Scientist: The target is a RidA family protein from Alphaproteobacteria: MAAYCRAVVEGDYIHVSGTVGADPETGEMPEDAGLQARNIFRIVKPVLEENGSGIDLVIRNRVFLTDIEHLQAVAEVLRENFADNPPANTTLLTGIPAPGAKVEIEITAKRRDA

The starting antibody Fv, numbered sequentially along each chain, is: VH: QVQLQQPGAELVQPGTSVRLSCKASGYTFTDYFMHWVKQRPGQGLEWIGEILPQYGLVNYNEKFKTKATLTVDKSSSTAYMQLSSLTSEDSAVYYCTRSEIFFPYFDYWGQGTLVTVSA VL: DIQMTQSPASLSASVGETVTITCRASGNILIILAWYQQKQGKSPQLLVYNAKKLADGVPSRFSGSESGTQYSLKINSLQPEDFGSYYCQHYKNLPYTFGSGTKLELK

Colleague: All the structures and binding outcomes here are computed rather than measured.

Scientist: The first step is heavy-chain Phe103→Gly, in CDR-H3. What happens?

Colleague: Computed binding goes down. The phenylalanine lies against target Arg79, Phe82, Ala83 and Pro86, and glycine keeps no lasting contact. Heavy-chain Ile101 and Phe102 also lose their backbone hydrogen bonds to target Arg79. New contacts elsewhere apparently cannot replace a ring covering this largely nonpolar patch.

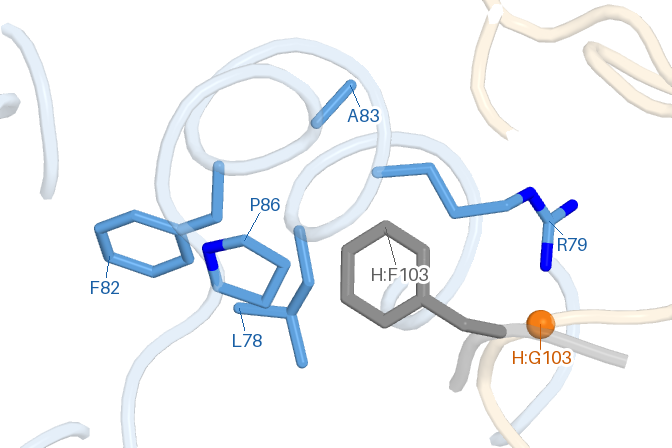
Heavy-chain Phe103→Gly near target Arg79, Phe82, Ala83 and Pro86, with the old side chain gray, the new orange and target residues blue. Only one of the repeated predictions is pictured each time, with dashes for its possible hydrogen bonds; a bond that most other predictions lack is treated as absent in the text.

Scientist: What about heavy-chain Phe33→Met, in CDR-H1?

Colleague: The score is essentially unchanged. Methionine gives up the ring's contact with target Leu71, and a few CDR-H3 contacts lapse, which suggests these matter little. The starting design remains the running best.

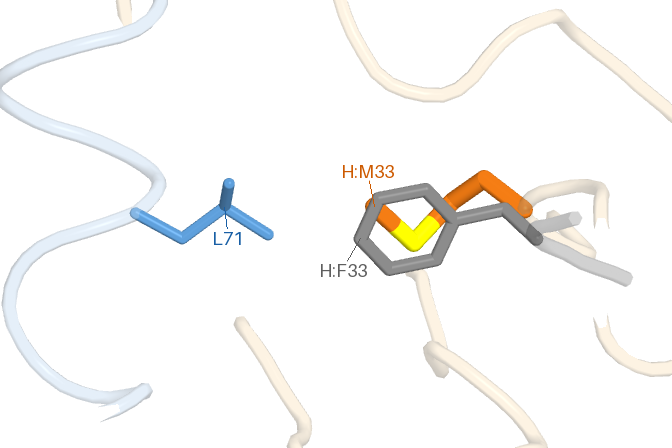
Heavy-chain Phe33→Met beside target Leu71.

Scientist: And heavy-chain Phe103→Gly together with Pro104→Val, both in CDR-H3?

Colleague: The pair is inferior by the score. Both original residues rest against target Arg79, whereas their replacements only graze it, and backbone hydrogen bonds to it disappear from both chains. Glycine alone already gives a predicted loss, so valine's share is unclear.

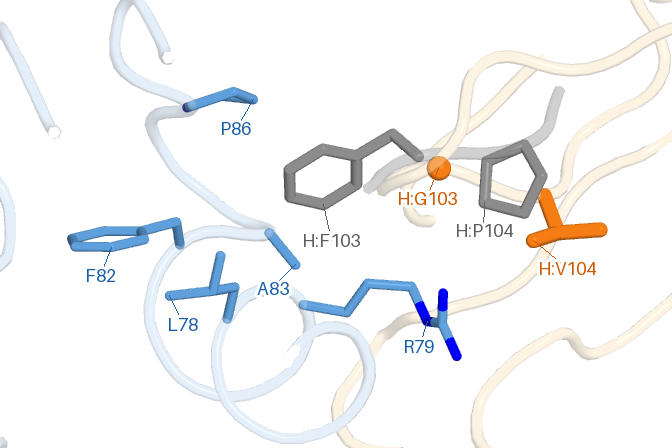
Heavy-chain Phe103→Gly and Pro104→Val near target Arg79, Phe82, Ala83 and Pro86.

Scientist: How do heavy-chain Phe102→Glu and Pro104→Trp fare in that loop?

Colleague: The modelled interface deteriorates. Phe102 sits among target Leu71, Ala75, Leu78, Asn89 and Thr91. Glutamate keeps Leu78 and hydrogen-bonds to Asn89 and Thr91, but loses the backbone bond to target Arg79. Tryptophan extends proline's Arg79 contact to target Gln72 and Ala75. Burying a charge beside nonpolar residues may be costly, though either mutation could be responsible.

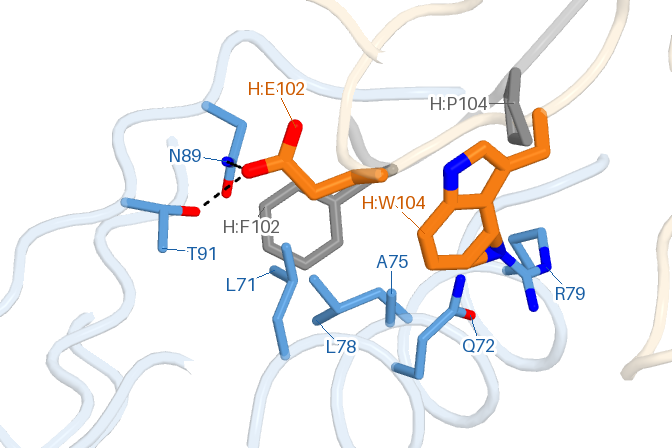
Heavy-chain Phe102→Glu and Pro104→Trp among target Leu71, Ala75, Leu78 and Arg79.

Scientist: What does heavy-chain Leu52→Asn do in CDR-H2?

Colleague: It brings a predicted loss. Leucine just brushes target Leu71, and asparagine is similarly marginal against target Ile68 and Leu71. Heavy-chain Ile101 again loses its bond to target Arg79. The contacts explain little, though a polar amide may suit these greasy neighbours poorly.

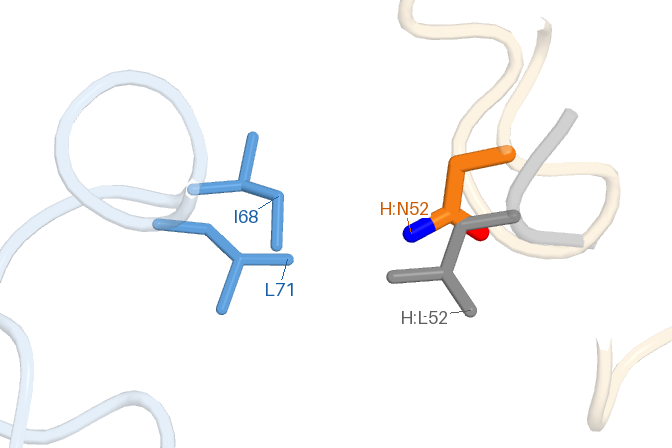
Heavy-chain Leu52→Asn near target Ile68 and Leu71.

Scientist: Take heavy-chain Phe103→Tyr with light-chain Lys53→Val, in CDR-L2.

Colleague: Computed binding holds level. Tyrosine keeps target Arg79 and Pro86 but lets go of Phe82 and Ala83, while valine loses lysine's hydrogen bond to the target's Asp84 backbone. New hydrogen bonds to target Gln72 and a salt bridge from light-chain Lys92 to target Glu76 may compensate. Neither mutation is kept.

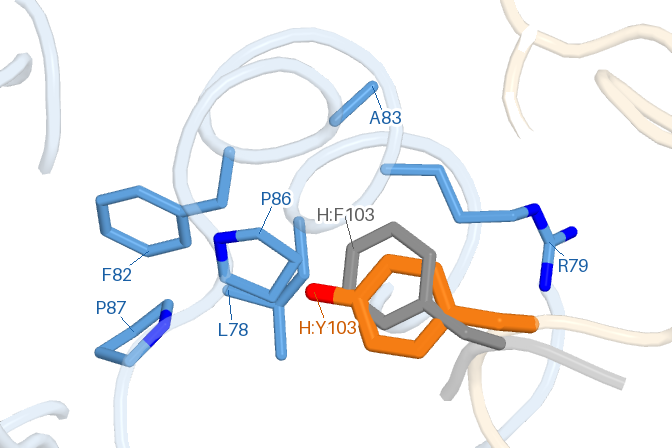
Heavy-chain Phe103→Tyr near target Arg79, Phe82, Ala83 and Pro86.

Scientist: And heavy-chain Phe103→Trp?

Colleague: The modelled interface improves, making this the running best. Tryptophan meets the same target residues as phenylalanine: Arg79, Phe82, Ala83 and Pro86. Its broader ring system probably covers them more fully. The bond from heavy-chain Ile101 to target Arg79 vanishes here too, so it seems dispensable.

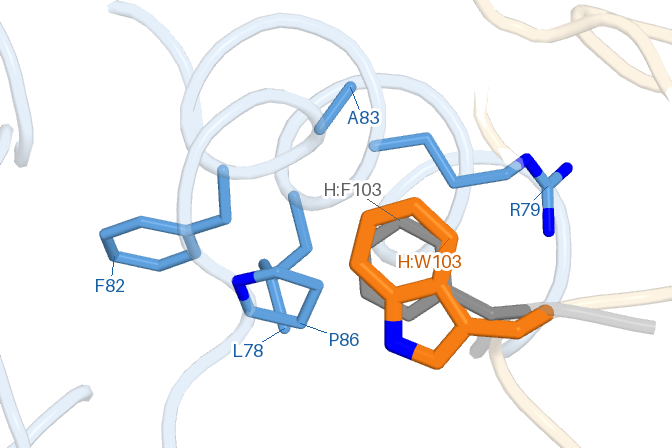
Heavy-chain Phe103→Trp against target Arg79, Phe82, Ala83 and Pro86.

Scientist: What of heavy-chain Glu50→Tyr, in CDR-H2, with light-chain Ile32→Tyr, in CDR-L1?

Colleague: They roughly tie with the running best by the score and are dropped. Heavy-chain Tyr50 preserves glutamate's hydrogen bond to target Gln72 and also leans against it. Light-chain Tyr32 keeps isoleucine's contact with target Arg79, bonds to its backbone and reaches target Ala83. However, heavy-chain Trp103 loses target Arg79 and Phe82, perhaps cancelling those additions.

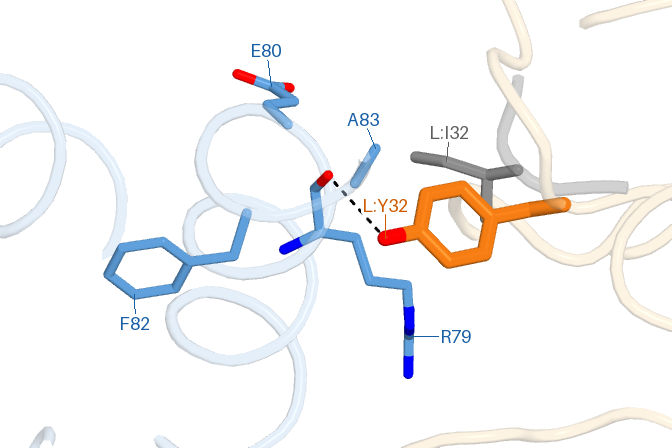
Light-chain Ile32→Tyr near target Arg79, Glu80 and Ala83.

Scientist: Consider light-chain Lys53→Ile, in CDR-L2, and Lys92→Gln, in CDR-L3.

Colleague: Computed binding falls. Isoleucine cannot make the hydrogen bond to the target's Asp84 backbone. Glutamine retains the backbone bond to target Arg79, but trades the running best's salt bridge with target Glu80 for a hydrogen bond. Removing positive charges beside acidic residues plausibly hurts, though neither mutation is isolated.

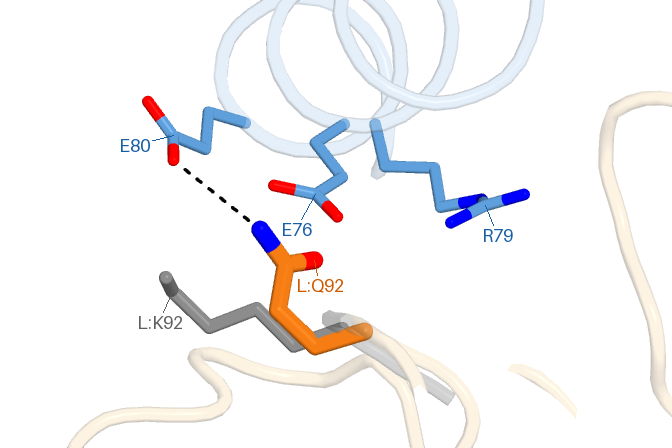
Light-chain Lys92→Gln near target Glu76, Arg79 and Glu80.

Scientist: How about light-chain Leu94→Phe, also in CDR-L3?

Colleague: It makes no real difference to the score and is not adopted. Both side chains rest on target Gln72, and light-chain Ile32 picks up target Glu80. The ring finds no new partner, so its extra bulk seems merely tolerated.

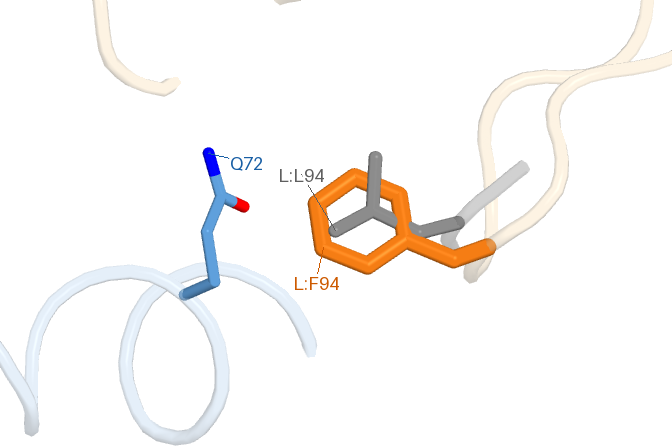
Light-chain Leu94→Phe beside target Gln72.

Scientist: Next is light-chain Asn50→Phe, in CDR-L2, with Tyr91→Arg, in CDR-L3.

Colleague: That is a large predicted loss. Phenylalanine touches target Ala83 and Pro86 but forfeits asparagine's hydrogen bond to the Ala83 backbone. Light-chain residues 91 and 92 both lose their backbone bonds to target Arg79, and heavy-chain Trp103 slips off target Ala83. Repulsion between the new arginine and Arg79 could contribute, but the mutations' effects cannot be separated.

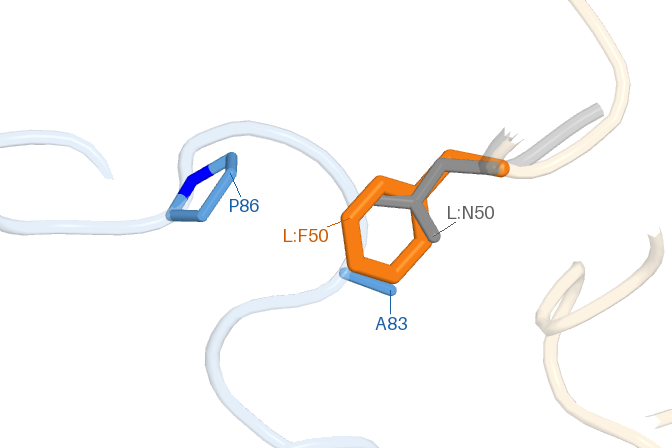
Light-chain Asn50→Phe near target Ala83 and Pro86.

Scientist: And heavy-chain Leu57→Tyr, in CDR-H2, with light-chain Leu94→Met?

Colleague: This design is superior by the score, and both mutations enter the running best. Where leucine reaches only target Leu71, tyrosine spans Ile68, Glu69, Leu71 and Gln72. Methionine simply maintains the contact with target Gln72. A ring with a polar tip suits that mixed helical surface, although the predicted gain belongs to the pair.

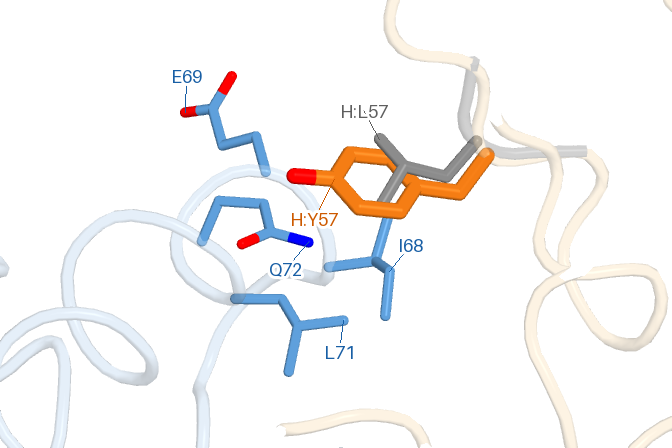
Heavy-chain Leu57→Tyr against target Ile68, Glu69, Leu71 and Gln72.

Scientist: What does heavy-chain Pro104→Val do on its own?

Colleague: The modelled interface deteriorates. Proline's contact with target Arg79 fades to a glancing one, despite a new hydrogen bond from light-chain Tyr96 to target Gln72. Proline restricts the backbone, so it may also hold CDR-H3 in a suitable shape.

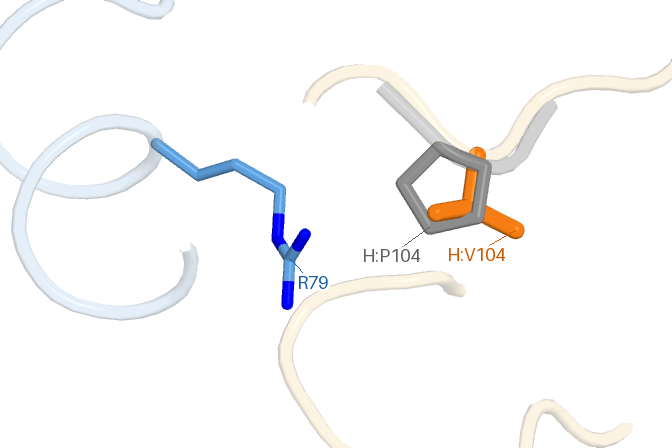
Heavy-chain Pro104→Val beside target Arg79.

Scientist: And light-chain Tyr91→Asp?

Colleague: Computed binding goes down. The backbone hydrogen bond to target Arg79 survives, so the contacts don't explain it. Aspartate forms no salt bridge with that arginine, and the tyrosine ring may be needed to support the surrounding loops.

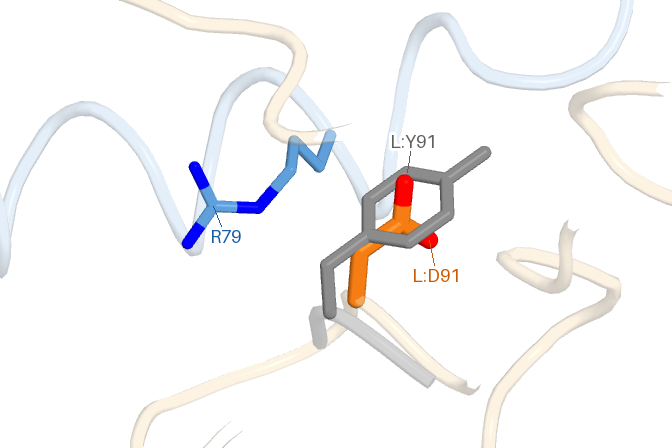
Light-chain Tyr91→Asp beside target Arg79.

Scientist: What follows from heavy-chain Glu50→Met and Tyr55→Arg, both in CDR-H2?

Colleague: The score hardly moves, and the running best stands. Methionine loses the hydrogen bond to target Gln72, and heavy-chain Tyr57 also leaves that residue. Arginine keeps tyrosine's contact with target Leu93, presumably through its long aliphatic stem, but not with Ile68. This edge of the interface appears forgiving.

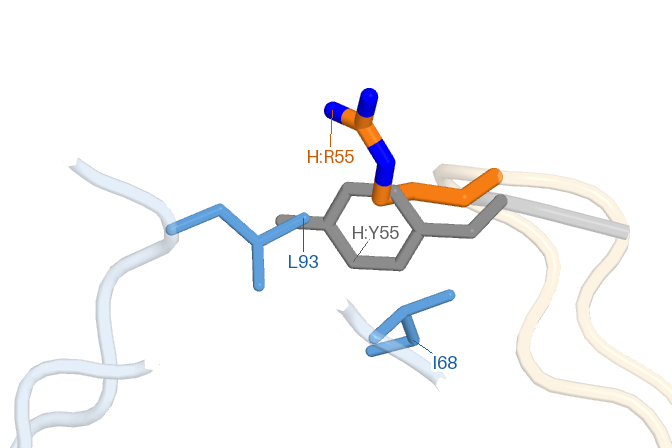
Heavy-chain Tyr55→Arg near target Ile68 and Leu93.

Scientist: Now take heavy-chain Pro104→Gly with light-chain Tyr91→Trp.

Colleague: The result is inferior by the score. Glycine scarcely reaches target Arg79, while tryptophan keeps the backbone bond and adds contact with it. Light-chain Tyr96 bonds to Arg79 too, but heavy-chain Trp103 loses target Ala83. A looser CDR-H3 would fit the valine result, though the bulkier light-chain ring may share the blame.

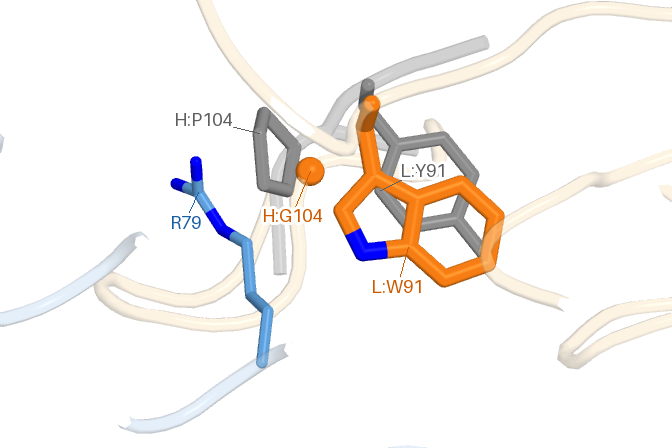
Light-chain Tyr91→Trp and heavy-chain Pro104→Gly around target Arg79.

Scientist: How do heavy-chain Tyr55→Met and Trp103→Tyr compare?

Colleague: Computed binding drops sharply. Methionine preserves the contacts with target Ile68 and Leu93, but tyrosine at 103 holds only target Arg79 and Pro86, releasing Phe82 and Ala83. That points toward the lost tryptophan, without clearing methionine. The earlier tie involving Tyr103 is consistent, since that comparison is with phenylalanine.

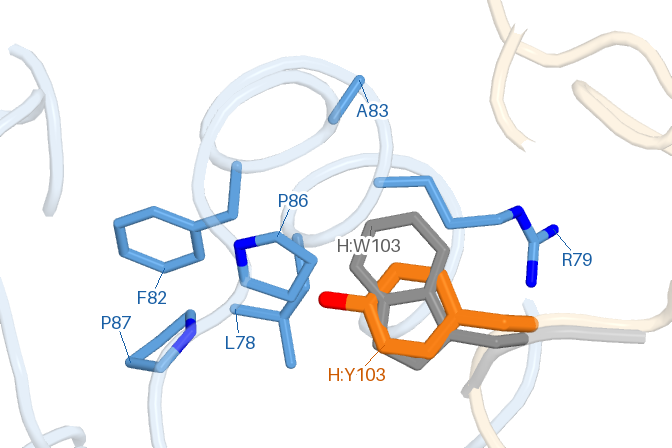
Heavy-chain Trp103→Tyr near target Arg79, Phe82, Ala83 and Pro86.

Scientist: And heavy-chain Val58→Thr, in CDR-H2, with Phe102→Ile, in CDR-H3?

Colleague: They give a predicted gain, and both join the running best. Neither residue at 58 has a persistent target contact. Isoleucine keeps target Ala75, Leu78 and the backbone bond to Arg79, while shedding phenylalanine's contacts with Val63, Leu71, Asn89 and Thr91. The contacts don't account for the improvement. A compact nonpolar side chain might fit with less strain, or threonine might act indirectly.

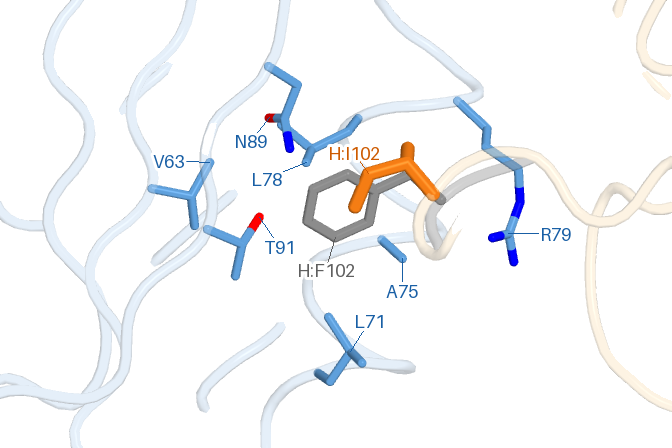
Heavy-chain Phe102→Ile near target Leu71, Ala75, Leu78 and Arg79.

Scientist: Which design is best overall?

Colleague: That one, with heavy-chain Leu57→Tyr, Val58→Thr, Phe102→Ile and Phe103→Trp, plus light-chain Leu94→Met. It is far superior to the start by the score, and its interface is predicted with confidence.

Its sequence is: VH: QVQLQQPGAELVQPGTSVRLSCKASGYTFTDYFMHWVKQRPGQGLEWIGEILPQYGYTNYNEKFKTKATLTVDKSSSTAYMQLSSLTSEDSAVYYCTRSEIIWPYFDYWGQGTLVTVSA VL: DIQMTQSPASLSASVGETVTITCRASGNILIILAWYQQKQGKSPQLLVYNAKKLADGVPSRFSGSESGTQYSLKINSLQPEDFGSYYCQHYKNMPYTFGSGTKLELK

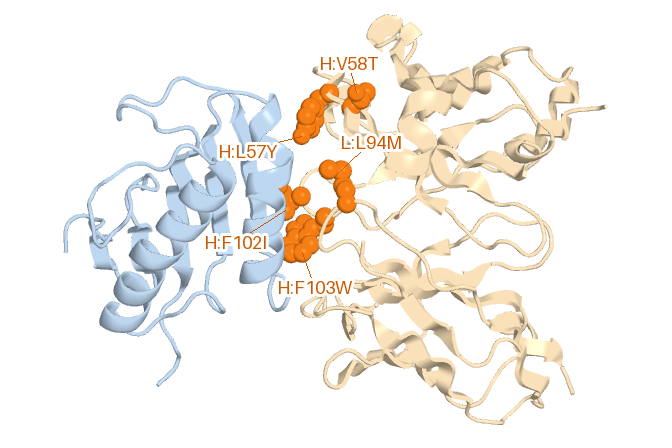
The final complex, with the target pale blue, the binder pale orange and side chains that differ from the start as orange spheres.

Scientist: So what does this target want from a binder?

Colleague: The predictions favor an interface centred on target Arg79, held by backbone hydrogen bonds from heavy-chain 102 and light-chain 91 and 92. Heavy-chain 103 does best with tryptophan, covering target Arg79, Phe82, Ala83 and Pro86. Beside it, they favor proline at 104 and a nonpolar residue at 102 against target Ala75 and Leu78. Isoleucine there and tyrosine at heavy-chain 57, across target Ile68, Leu71 and Gln72, both look useful, though each arrives with a partner mutation.

On the light chain, they favor keeping Tyr91 and, more tentatively, Lys92 opposite target Glu80, with Asn50 and Lys53 bonding to the target backbone at Ala83 and Asp84. Heavy-chain 33 and 50 and light-chain 94 seem more permissive.

They argue against glycine at heavy-chain 103, replacing heavy-chain Pro104, asparagine at heavy-chain 52, and charged side chains at light-chain 91 or, less certainly, heavy-chain 102.